# Editing a nanobody against a Kurthia YopX domain protein

The target is a YopX domain-containing protein from Kurthia, possibly just one domain of it. Its site spans strands, loops and helices, mixing hydrophobic and charged side chains.

Target sequence: MFKIEFIEEGISIRKIILKNLKTCTEEICFDHTMLLSFRNFRFMEIGETYCCKLFLSGKVTADGETYRFNRYVSIGTQHFCEIVNFKGDIYYIEDFHMKNHCKFIRFHVERKDLIQVGEIIHPILSE

Starting nanobody: QVQLQESGGGLVQPGGSLRLSCAASGSISDVYPVGWYRQAPGKQREPVAISFTINLILYAEPVKGRFTISRDNAQNKVYLQMNSLKPEDTAVYYCWLLLPDGLDFSWGQGTQVTVSS

Numbering is sequential along each chain rather than by an antibody scheme, and residues are the binder's unless assigned to the target. Initially, the CDR2 loop lies against target Phe55 and Ile124, and CDR3 against target Ile11, Ile13 and Lys15.

Every structure and outcome here is a computed view of the interface, not a laboratory measurement. Each design is compared with its parent, the best design so far.

## Y32E and F52N

Can two aromatic residues turn polar? Predicted affinity falls, and the design cannot be placed reliably. Tyr32 only grazes target Arg111, whereas Phe52 rests against target His32, Phe55, Asp113 and Ile124. Losing that packing may be the cause, though neither edit is isolated.

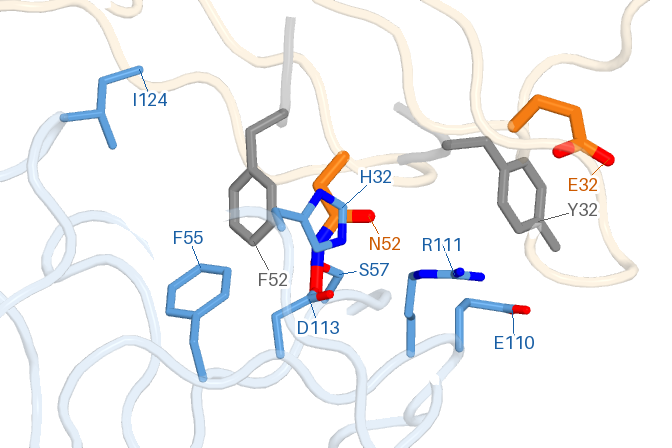
F52N and Y32E near target His32, Phe55 and Arg111, with old side chains gray, new ones orange and target residues blue. Dashes in these pictures mark polar contacts in a single prediction; the text counts only contacts that most of the models share.

## L56F and I57V

What does a ring at position 56 do beside a smaller neighbor? Predicted binding is essentially unchanged. Phe56 keeps leucine's contacts with target Gln78 and Ile124 and adds target Phe55, Phe80 and Glu94, while position 57 stays peripheral. Framework Tyr37 and Pro47 lose contacts, perhaps offsetting the gain.

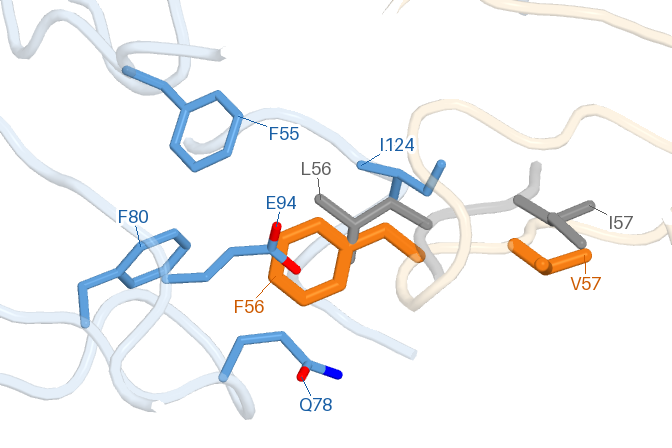
L56F and I57V beside target Phe55, Gln78 and Ile124.

## L58I

Does moving a side-chain branch matter here? Predicted affinity stays about level. Ile58 keeps target Ile124 and trades target Pro123 for Leu36, one hydrophobic contact for another.

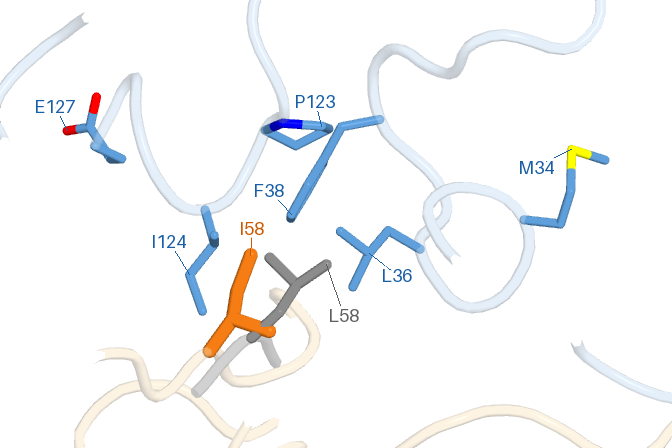
L58I among target Leu36, Pro123 and Ile124.

## Y32R and L103Y

What about arginine in CDR1 and tyrosine in CDR3? The design is predicted to bind much like the parent. Arg32 only brushes target Arg111. Tyr103 hydrogen-bonds to target Glu8 and Lys15 but gives up leucine's contact with target Ile13, possibly an even exchange.

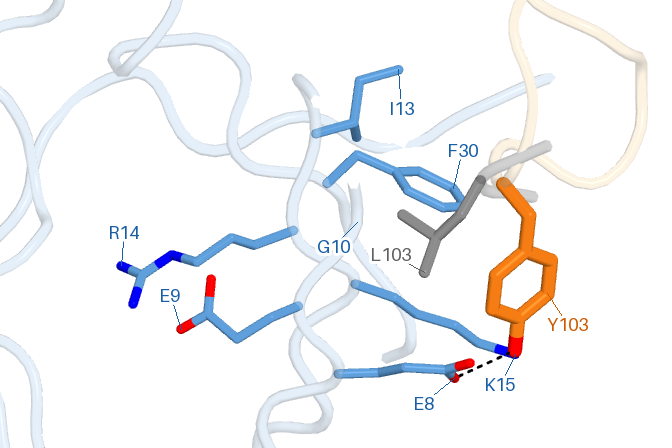
L103Y beside target Glu8, Ile13 and Lys15.

## F52L

What if position 52 loses its ring but stays hydrophobic? This edit is predicted to improve binding and is carried forward. Leu52 retains target His32 and Phe55, giving up target Asp113, Ile124 and a backbone hydrogen bond to target Arg111. Val31 now reaches target Ser57 and Gly58, so the smaller side chain may let CDR1 settle closer.

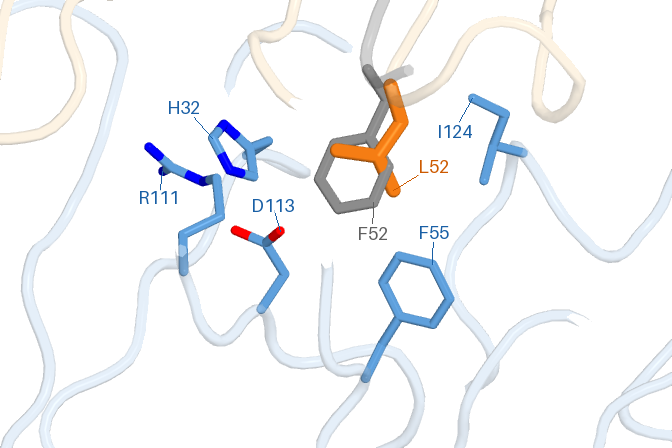
F52L near target His32, Phe55 and Ile124.

## L56N and D104Q

How do two amides fare? Predicted binding is sharply reduced, with no dependable placement. In the parent, Leu56 lies against target Phe55, Gln78 and Ile124, and Asp104 hydrogen-bonds to the backbone of target Ile11. Asparagine probably suits that largely hydrophobic patch poorly, but either edit could contribute.

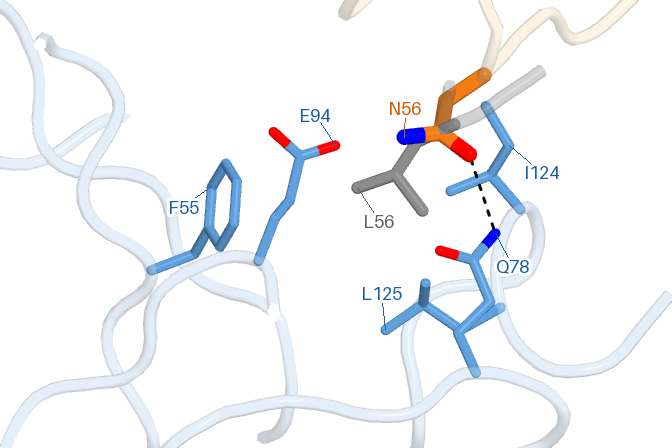
L56N near target Phe55, Gln78 and Ile124.

## T53D

Can aspartate stand in for threonine? The edit is predicted to impair binding. Thr53 hydrogen-bonds to target Glu94. Asp53 bonds to target Ser57 instead and puts its negative charge beside that glutamate. The lost bond, compounded by repulsion, likely outweighs contacts gained nearby.

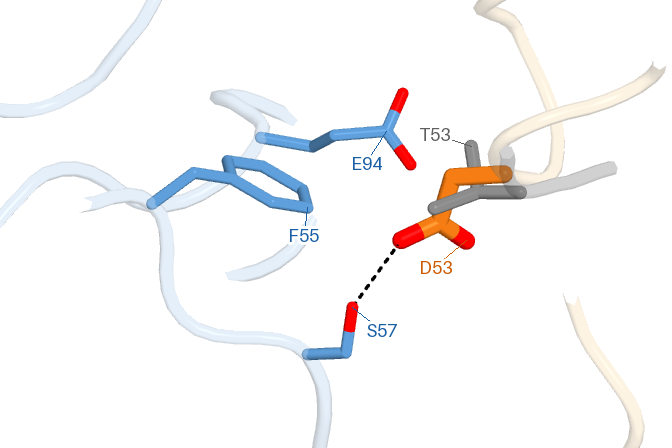
T53D with target Phe55, Ser57 and Glu94.

## Y32N

Does position 32 need its ring? Predicted binding is about the same. Tyr32 has no steady partner in this parent and Asn32 merely skims target Arg111, so little seems at stake.

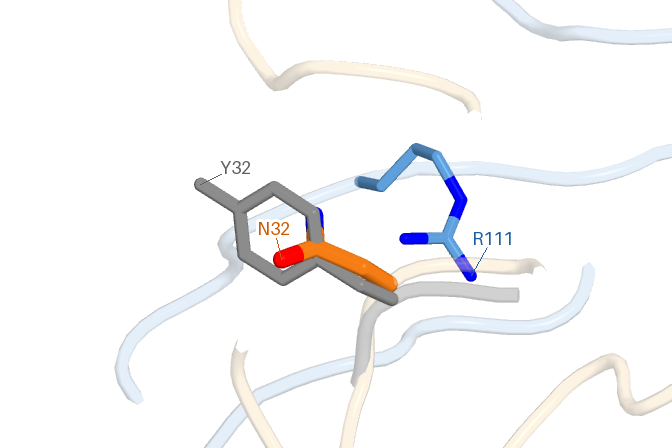
Y32N beside target Arg111.

## T53Y and L103I

What follows from enlarging position 53 and reshaping 103? The design is predicted to bind worse. Tyr53 hydrogen-bonds to the backbone of target Gly58 rather than to target Glu94, and Ile103 loses leucine's contact with target Gly10. The missing glutamate bond is again a plausible cause, though the edits are not separated.

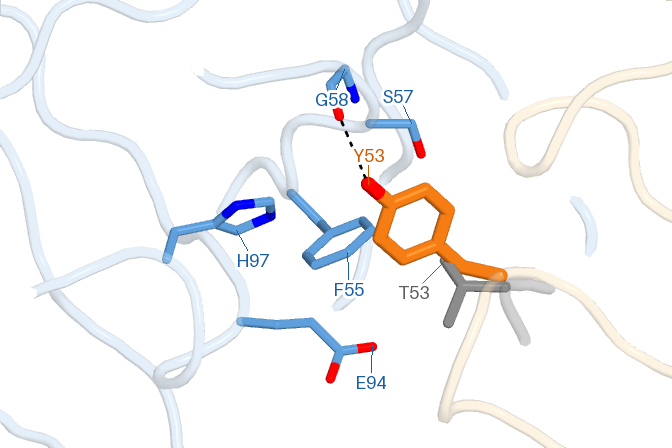
T53Y near target Phe55, Gly58 and Glu94.

## L56P and L103F

Can proline and phenylalanine replace two interface leucines? Predicted affinity falls steeply, and no reliable arrangement emerges. Proline may distort CDR2 where Leu56 meets target Phe55, or the ring may crowd target Glu8, Gly10 and Lys15. Without trustworthy contacts, both ideas remain guesses.

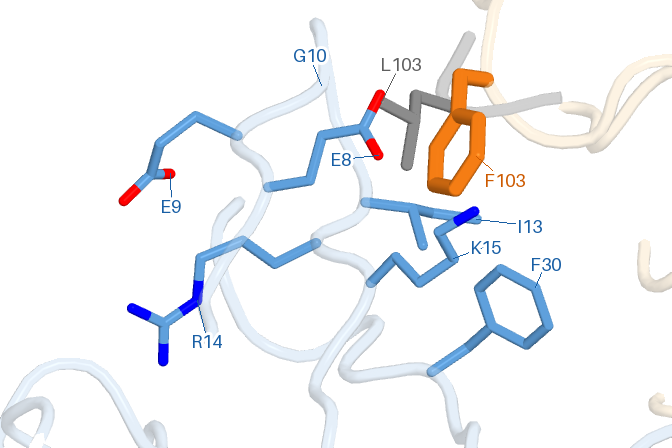
L103F beside target Glu8, Gly10 and Lys15.

## L56I and L98T

How about two side chains that branch next to the backbone? Together they are predicted to diminish binding. Ile56 still packs broadly but leaves target Gln78, while the smaller, polar Thr98 hardly reaches target Ile13, which Leu98 covers. Val31 also loses contacts, and Asp30 approaches like-charged target Glu110, suggesting a less favorable seating.

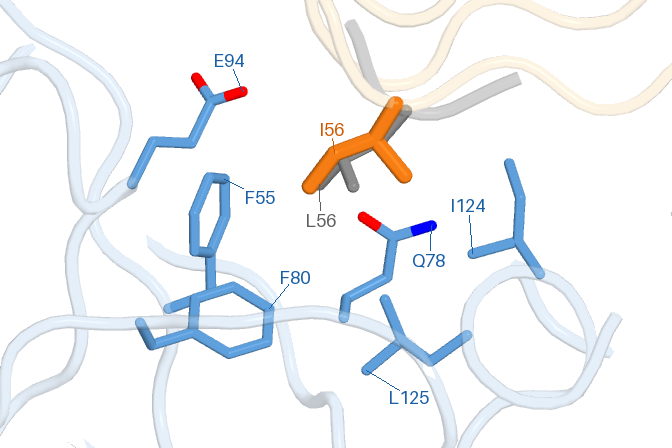
L56I among target Phe55, Phe80 and Ile124.

## L58M and L103I

Do two hydrophobic swaps shift anything? Predicted affinity holds roughly steady. Met58 touches the same target residues as leucine: Leu36, Pro123, Ile124 and Glu127. Ile103 again loses target Gly10, which hints that T53Y drives the loss in the earlier pairing.

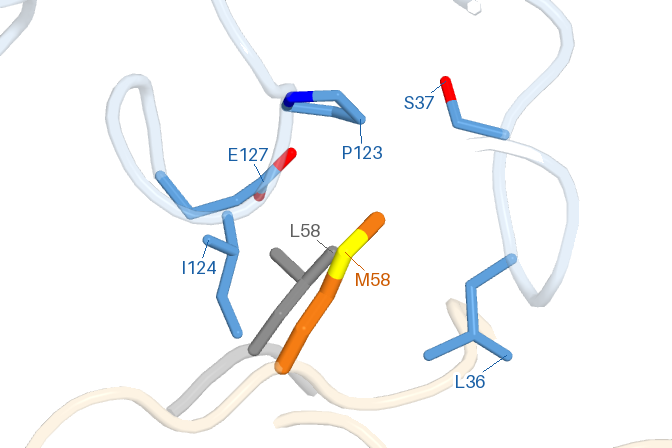
L58M near target Leu36, Pro123 and Glu127.

## L58K and G102S

What happens with lysine at 58 and serine at 102? Predicted affinity rises, and this design becomes the parent. Lys58 still lies along target Pro123 and Ile124 and adds a hydrogen bond to that proline's backbone, as its long stem and polar tip allow. Ser102 makes little contact, but neighboring Leu103 gains backbone-to-backbone hydrogen bonds with target Ser12 and Ile13. Either edit may be responsible.

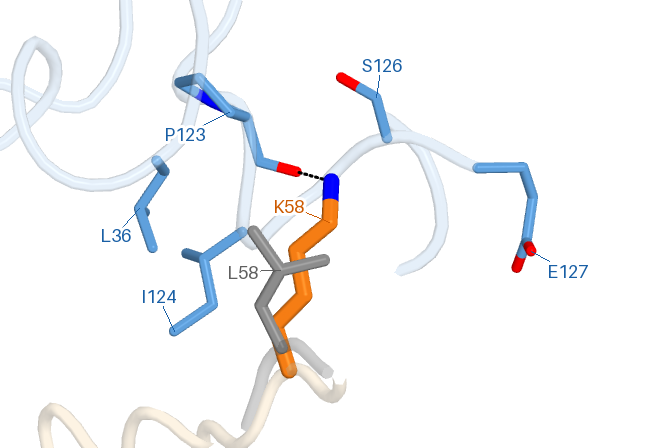
L58K beside target Pro123, Ile124 and Glu127.

## K58P and L103N

Will position 58 take proline while 103 takes asparagine? The design is predicted to bind far worse and finds no reliable position. Proline lacks lysine's hydrogen-bonding tip, and asparagine is probably a poor substitute for leucine against target Ile13 and Phe30. Their shares of the loss are unknown.

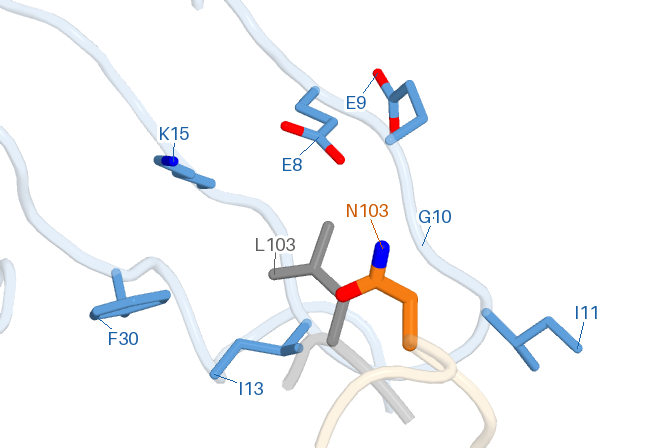
L103N near target Ile13, Lys15 and Phe30.

## N55P and F105Q

And proline at 55 with glutamine at 105? Predicted binding is greatly reduced. Gln105 hydrogen-bonds to target Ser12 but lacks phenylalanine's packing against target Leu35. Pro55 presses on target Glu94, which asparagine only grazes. Lys58 and Leu103 also lose hydrogen bonding to the target backbone, suggesting that both loops are disturbed.

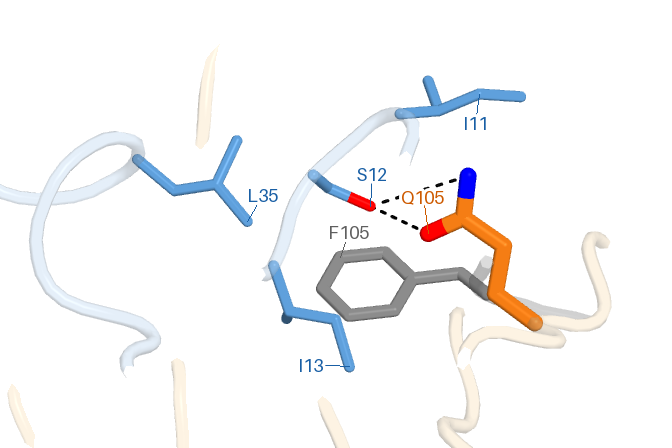
F105Q beside target Ser12 and Leu35.

## D101N and F105L

What comes of removing a charge and a ring from CDR3? The pair is predicted to boost binding, and both edits are kept. Leu105 preserves phenylalanine's contacts with target Ser12 and Leu35. Asn101 just brushes target Phe30, where aspartate has no steady partner. These contacts do not explain the gain.

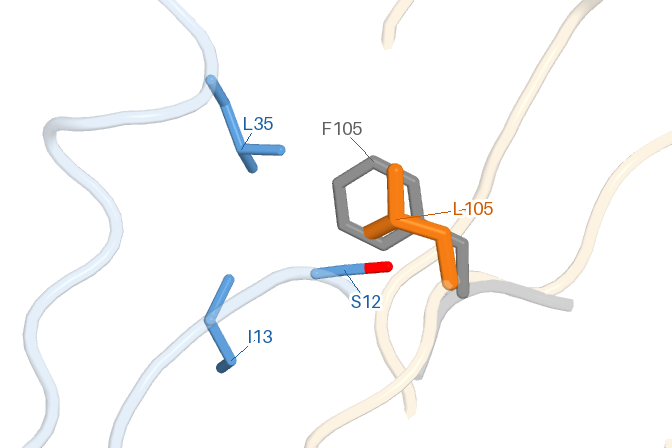
F105L with target Ser12, Ile13 and Leu35.

## I50Y and T53D

How does Asp53 behave alongside tyrosine at 50? Predicted affinity falls. Tyr50 hydrogen-bonds to target His32 but loses isoleucine's contact with target Leu35. Asp53 again replaces the bond to target Glu94 with a close like charge, and CDR3 loses some backbone hydrogen bonds. Both edits may contribute.

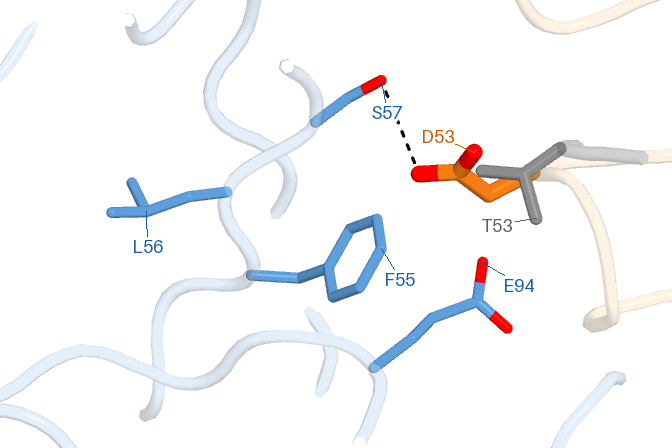
T53D near target Phe55, Ser57 and Glu94.

## The design with F52L, L58K, D101N, G102S and F105L

This is the best design overall. It is predicted to bind far better than the start, with moderate confidence in the modelled interface.

Final sequence: QVQLQESGGGLVQPGGSLRLSCAASGSISDVYPVGWYRQAPGKQREPVAISLTINLIKYAEPVKGRFTISRDNAQNKVYLQMNSLKPEDTAVYYCWLLLPNSLDLSWGQGTQVTVSS

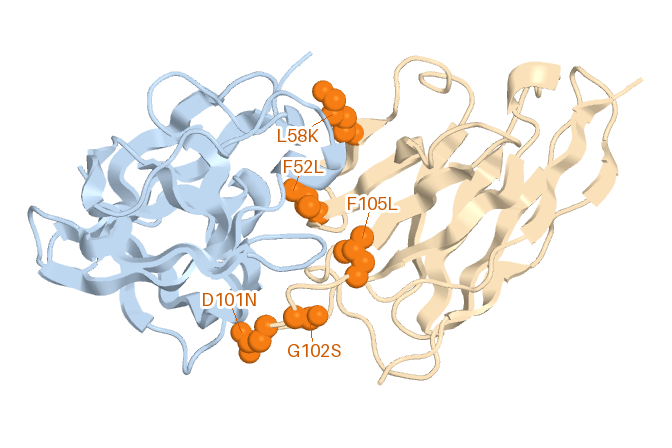
The whole final complex, with the target pale blue, the binder pale orange and side chains that differ from the start as orange spheres.

## What this target wants

In CDR2, the predictions favor leucine over phenylalanine at 52, near target His32, and threonine at 53 to hydrogen-bond with target Glu94. Position 56 suits leucine or phenylalanine against target Phe55 and Gln78. Lysine fits at 58, where the final model has it bonding to the backbone of target Pro123 and Ser126 and forming a salt bridge with target Glu127.

In CDR3, they favor hydrophobic cover from Leu98 and Leu103 on target Ile13 and from Leu105 on target Leu35, plus backbone pairing with target Ser12 and Ile13. Lys58 is supported only together with Ser102, and Leu105 with Asn101. Position 32 in CDR1 appears fairly tolerant.

The predictions most clearly disfavor aspartate at 53, beside target Glu94. Paired edits also argue, less directly, against tyrosine at 53, proline at 55, 56 or 58, and small polar or amide side chains at 52, 56, 98, 103 or 105.